Side-chain changes in a minibinder against a Thermococcus flavodoxin-like protein

The target was a flavodoxin-like domain-containing protein from Thermococcus, possibly one domain of a longer chain. The binder had 93 residues.

Target sequence: MKACVIYATRRGSTKRVAEVIAEELKRMNVEVRLMDVNENPPVEDCDLLILGAPVYYERPLPEIRRFIEFHNGLRGKKVALFILCIAEKFGNAGRCYTERRYLRLMVEPIAGEVVAQKVFEGWIFKENPKTIEEARDWARRLFRLLRREKT

Starting binder: GVIERLNRVFEKLKEEFPLVEDEFYDKQKEKILNNYSLEEIEGFVKLMEDFLKHPINQPAESPEEKKRYDQQLMEQAFSELPELTEEARRARQ

Structure prediction before any mutation:
Amino acid sequence: MKACVIYATRRGSTKRVAEVIAEELKRMNVEVRLMDVNENPPVEDCDLLILGAPVYYERPLPEIRRFIEFHNGLRGKKVALFILCIAEKFGNAGRCYTERRYLRLMVEPIAGEVVAQKVFEGWIFKENPKTIEEARDWARRLFRLLRREKT
Amino acid sequence: GVIERLNRVFEKLKEEFPLVEDEFYDKQKEKILNNYSLEEIEGFVKLMEDFLKHPINQPAESPEEKKRYDQQLMEQAFSELPELTEEARRARQ
């Protein structure tokens, strides 16, 4: 059972969340490959692909969409998606009002099965401890998904 | 000096995020100068210098979108600085 965590990043916050997810899955004895999308990671041996990107200028970084398209939409694969975006200062409880739109831009090219989607609150300078704990919790949910698959 | 580096960081922020109003930047710089020690200001400068090393490199689709996003980004960045000062003081104790 192998999870492949693949991320695009510019300033490191998405990489940090990807690392937290990978480490939590490893603590639960999942074999994990963690790679930057620009390293062109292989996907053939992945039971679950976990793809992450930050949102800039109302779009996830395009490297993740290009990666999906390069791999024929990840046909036959189970895919989990996450994004990081900064919250609007007026108390937007959903982080970004358009989070459905941003996730759709990542979902649209996928021919495989999208099994999970998550929006995390990003940060600029101060790592957000709520985001880190949410990432751990989401990894545990992904583990239960992988465990159910094997049984 | 630290103040000269702070001025240079704000000039670079205006260059990278030019649609954020100069009044916003001027207000933030005044808050920093009026409320923090030179050591704390140096800490902020180092963070902002590191931030500026990693440009987004993704164009906005319109000037209105760029202005809106850049404003939100700068507001988030400067809202985080006070929290870091308090956290950094405790971490060094």

The target site comprised strand residue V55 and loop residues R10, R11, Y56 to R59, L61, I86 and W123 to K126. The binder faced it with helix 3, helix 4 and the loop between them. All structures and outcomes were computed, and no affinity was measured. Each trial changed the parent, the best binder up to that point.

Trial 1, I56M+Q58Y, gave a large predicted loss. In the binder loop, M56 lacked the backbone hydrogen bond to target R10. Y58 lay against the target tyrosines but lost glutamine's hydrogen bonds to the backbone of target Y56 and R59, suggesting that packing could not replace these polar links.

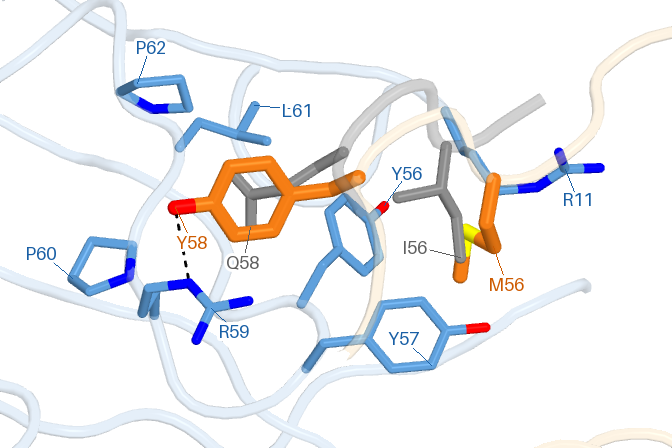
I56M+Q58Y near target R11, Y56, Y57 and R59, with old side chains gray, new ones orange and target residues blue. Here and below, any dashes link polar atoms that lie close in one sampled model; the text goes by what most predictions agree on, which may be fewer bonds.

In trial 2, Q58R+E80T was strongly disfavored by the calculation, and no reliable pose emerged. Both replaced residues had hydrogen-bonded to target backbone, E80 reaching from helix 4 to target I124, F125 and K126. Either change could have been responsible.

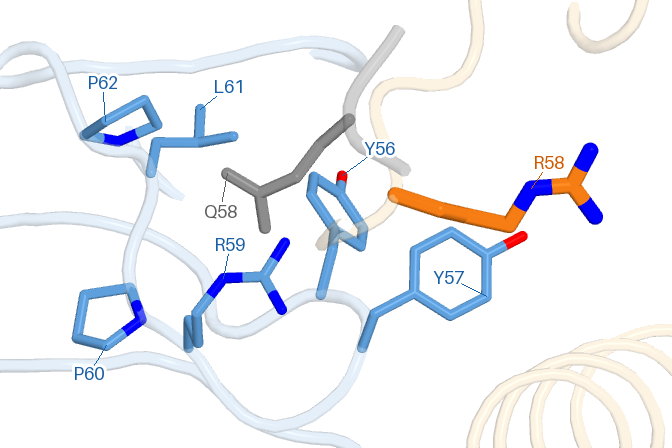
Q58R, overlaid on the parent's pose, near target Y56, Y57 and R59.

With E80D+L81E in trial 3, predicted affinity fell sharply. D80 held no stable contact, and E81 only grazed target F125, against which leucine had packed. A carboxylate was probably a poor partner for that aromatic ring.

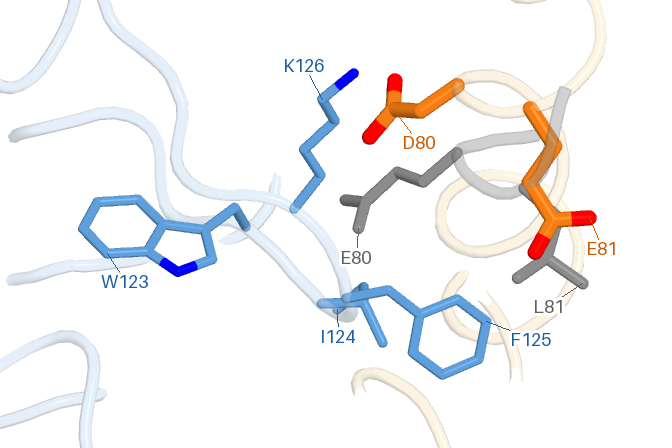
E80D+L81E near target W123 to K126.

Trial 4, I56F+Y69H, underperformed in silico. F56 kept the isoleucine's contacts and added target R11. On helix 4, H69 still met target Y56 and Y57 but lost the hydrogen bond to the backbone of target V55. Binder K66 also lost its bond to target Y57.

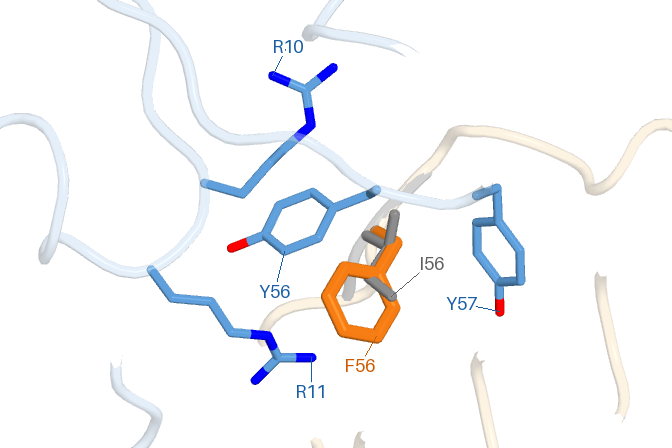
I56F near target R10, R11, Y56 and Y57.

In trial 5, Q72N+E80Y+E83Y produced a large predicted loss and could not be placed confidently. On helix 4, Q72 had been peripheral and E83 had rested against target K126. Removing the E80 carboxylate from its backbone partners was a plausible cause, though not an isolated one.

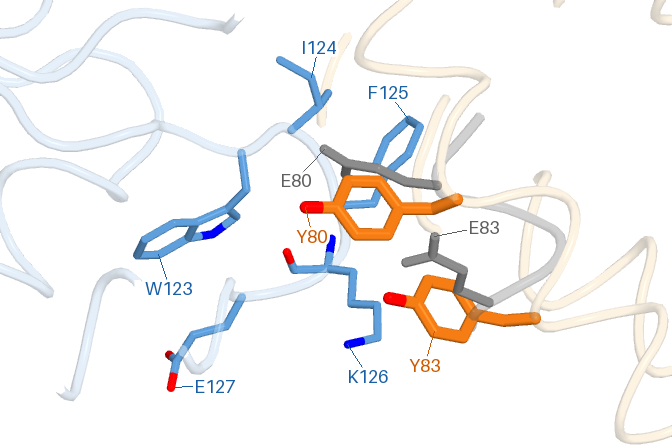
E80Y+E83Y, overlaid on the parent's pose, near target W123 to E127.

Trial 6, F51I+Y69F, was predicted to bind more tightly and became the parent. On helix 3, I51 kept target I124 and F125 but released target R11, which formed a salt bridge with binder D50. F69 stayed against target Y56 and Y57 without bonding to target V55. That bond thus appeared dispensable, and the histidine of trial 4 may instead have been too small or polar.

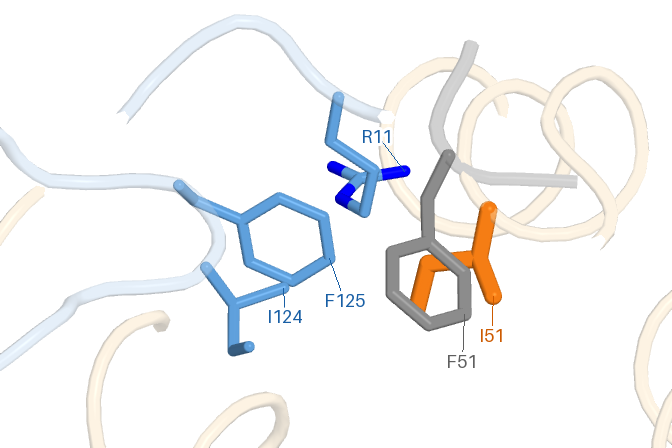
F51I near target R11, I124 and F125.

E65I+P82R, in trial 7, brought a predicted gain and was carried forward. On helix 4, I65 retained the packing against target Y57 and E58 while removing a negative charge beside that glutamate, probably relieving repulsion. Binder F69 and L73 also reached target I86. Position 82 had no lasting contact before or after, though losing proline may have steadied the helix.

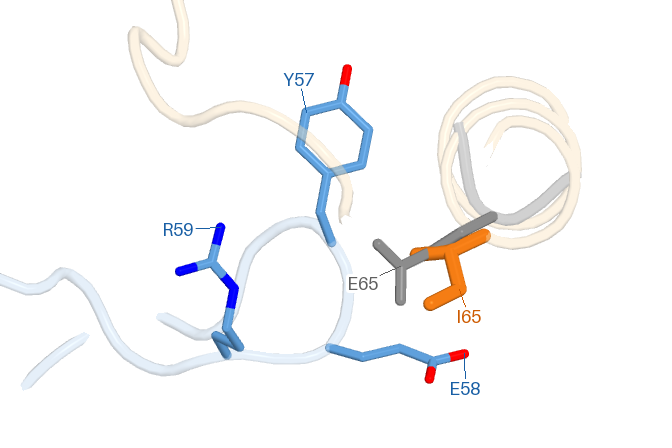
E65I near target Y57, E58 and R59.

Trial 8, E80D+E87D, left predicted affinity essentially unchanged, and the parent was retained. D80 preserved the backbone hydrogen bonds, and D87, further along helix 4, kept glutamate's salt bridge to target K126. Aspartate could therefore serve at position 80, which pointed toward L81E in trial 3, although the parents differed.

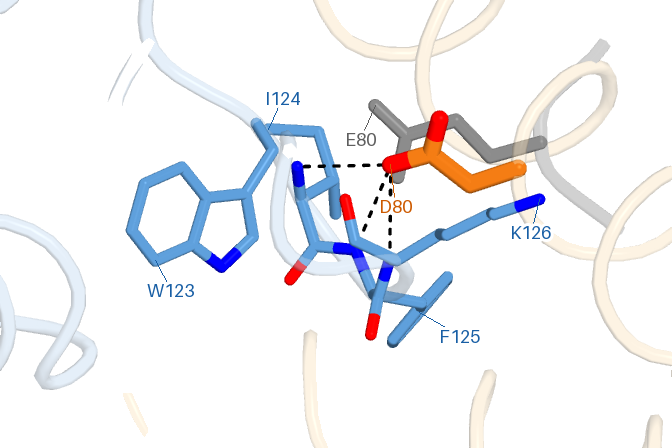
E80D near target W123 to K126.

In trial 9, P55Q+I56E was predicted to bind more weakly. Position 55 had been marginal, but E56 gave up isoleucine's packing on target Y56 and Y57 and its backbone bond to target R10. A charged side chain probably suited this aromatic surface poorly.

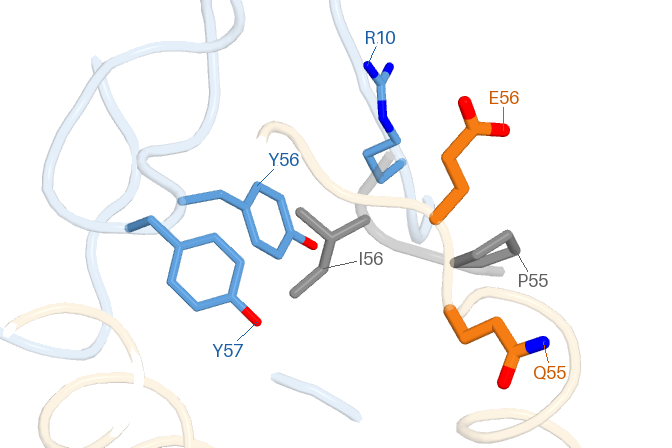
P55Q+I56E near target R10, Y56 and Y57.

Trial 10, K66M+D70K, underperformed badly in silico, with no dependable pose. Both original helix 4 residues had packed against and hydrogen-bonded to target Y57. Methionine lacked a comparable polar group, and lysine reversed the charge at position 70.

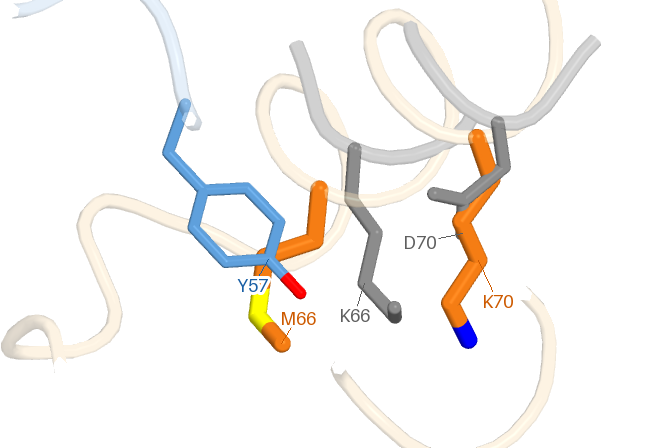
K66M+D70K near target Y57.

For Q72Y+L84W in trial 11, predicted affinity dropped steeply. Y72 found target F90, but W84 on helix 4 lost leucine's contact with target K126. Binder I56 and Q58 also lost bonds to target R10 and R59, suggesting that the bulky rings had shifted the wider interface.

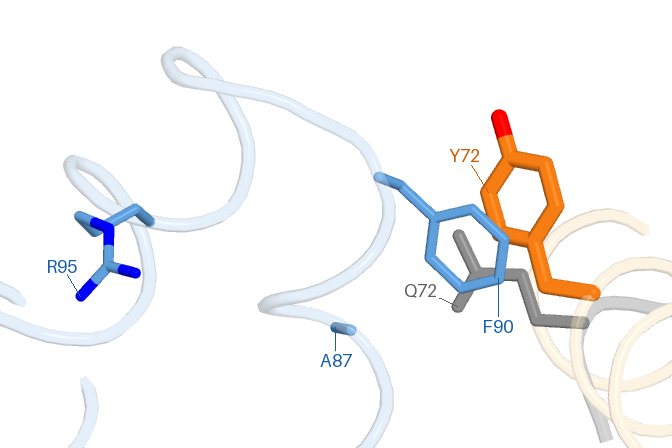
Q72Y near target A87, F90 and R95.

Trial 12, E83P+L84R, was disfavored by the calculation. Neither new residue kept contact with target K126, and the salt bridge from binder E87 disappeared. Proline may have distorted helix 4, while arginine put positive charge near the target lysine.

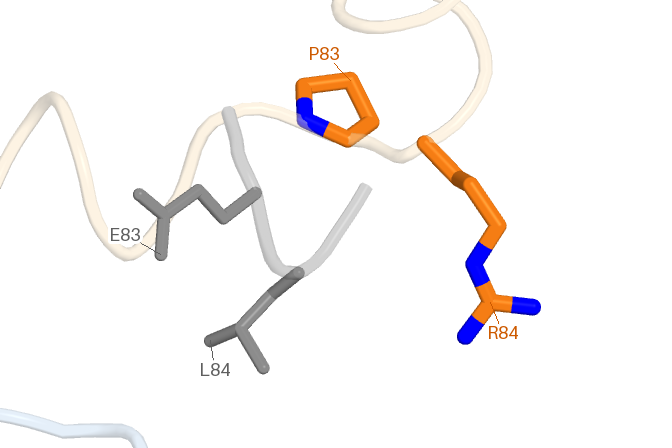
E83P+L84R, with the old binder overlaid on the new pose and no target residue close enough to draw.

In trial 13, Q58K+A77F gave a large predicted loss. K58 touched target Y57 but lost glutamine's backbone bonds, and its charge may have been unwelcome near target R10 and R59. On helix 4, F77 met target I124 and F125 as alanine had, gaining no partner for its bulk.

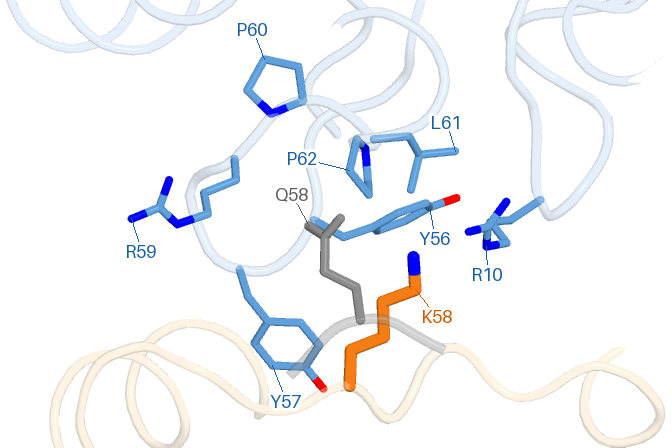
Q58K near target R10, Y56, Y57 and R59.

Trial 14, E61K+E75H+E80G, lowered predicted affinity. In the loop, K61 turned a salt bridge with target R59 into a meeting of like charges. G80 lost the hydrogen bonds to target I124 through K126, and H75 on helix 4 merely brushed target K89.

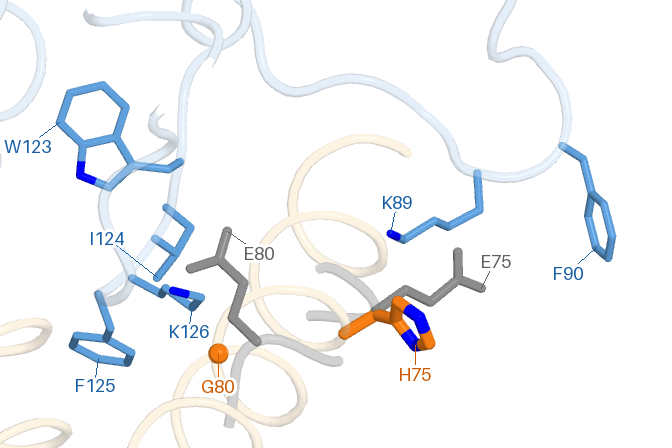
E75H+E80G near target K89, F90 and W123 to K126.

E61P+A77R, in trial 15, was heavily disfavored by the calculation and yielded no trustworthy pose. Proline removed the acidic partner of target R59, and arginine placed a long, charged chain where alanine had fitted against target I124 and F125.

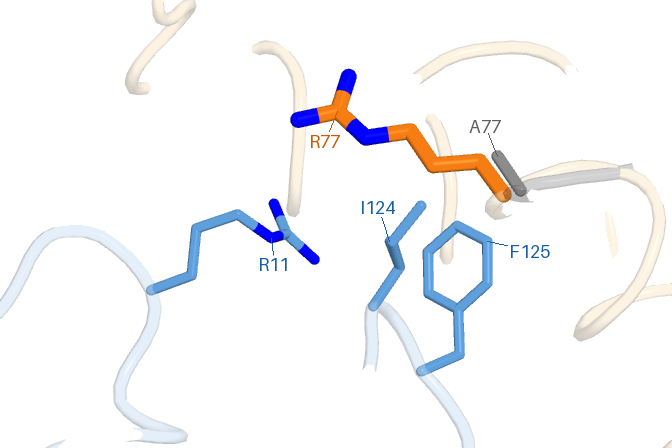
A77R, overlaid on the parent's pose, near target R11, I124 and F125.

Trial 16, I51F+H54N+Q58E, outperformed the parent in silico and replaced it. The restored F51 again packed on target R11. In the loop, N54 hydrogen-bonded to target R10 and R11, which histidine had scarcely reached. Binder E58 traded glutamine's backbone bonds for a salt bridge with target R10 and packing on target Y56, Y57 and L61. Better engagement of the arginines probably helped, but no single change could be credited.

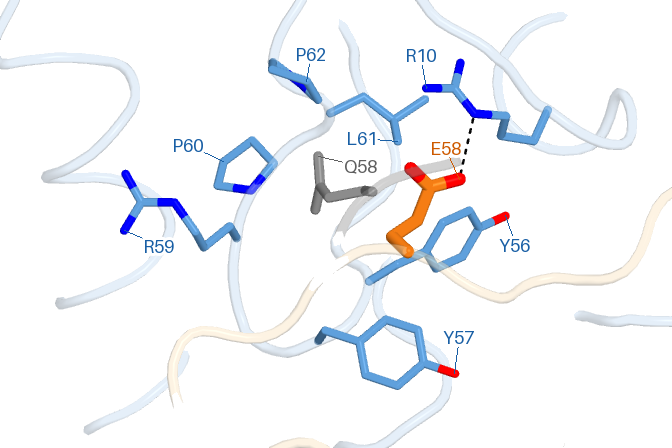
Q58E near target R10, Y56, Y57, R59 and L61.

In trial 17, E58F+D70F+E80Y caused a large predicted loss and left the pose uncertain. Aromatic rings replaced the acidic groups that had engaged target R10, target Y57 and the backbone of target I124 to K126.

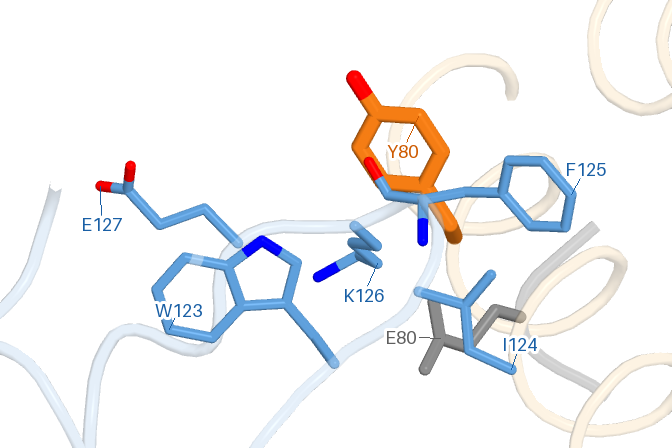
E80Y, overlaid on the parent's pose, near target W123 to E127.

The best design was that of trial 16, carrying H54N+Q58E+E65I+Y69F+P82R relative to the start. Its interface was modelled with confidence, and it was predicted to bind far more tightly than the starting binder.

Final binder: GVIERLNRVFEKLKEEFPLVEDEFYDKQKEKILNNYSLEEIEGFVKLMEDFLKNPINEPAESPEIKKRFDQQLMEQAFSELRELTEEARRARQ

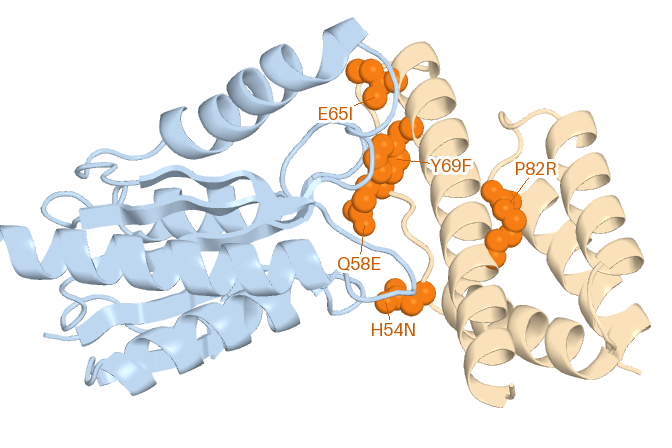
The final complex, with the target pale blue, the binder pale orange and side chains that differ from the start as orange spheres.

Overall, the predictions favored acidic binder residues facing the target's basic ones: D50 at R11, E58 at R10, E61 at R59 and an acid at 87 by K126, supported by hydrogen bonds from binder N54. They also favored a carboxylate, glutamate or aspartate, at binder position 80 against the backbone of target I124 to K126.

Around target Y56 and Y57, the preferred binder offered nonpolar I56, I65 and F69, with K66 and D70 as hydrogen-bonding partners. Against target I124 and F125, it offered phenylalanine or isoleucine at 51, a small residue at 77 and leucine at 81, with L84 extending to target K126. Features to avoid, mostly inferred from combined changes, were positive charge at binder positions 58, 61, 70 and 84, an acid at 56, 65 or 81, proline at 83, and aromatic bulk at 58, 77, 80 or 84.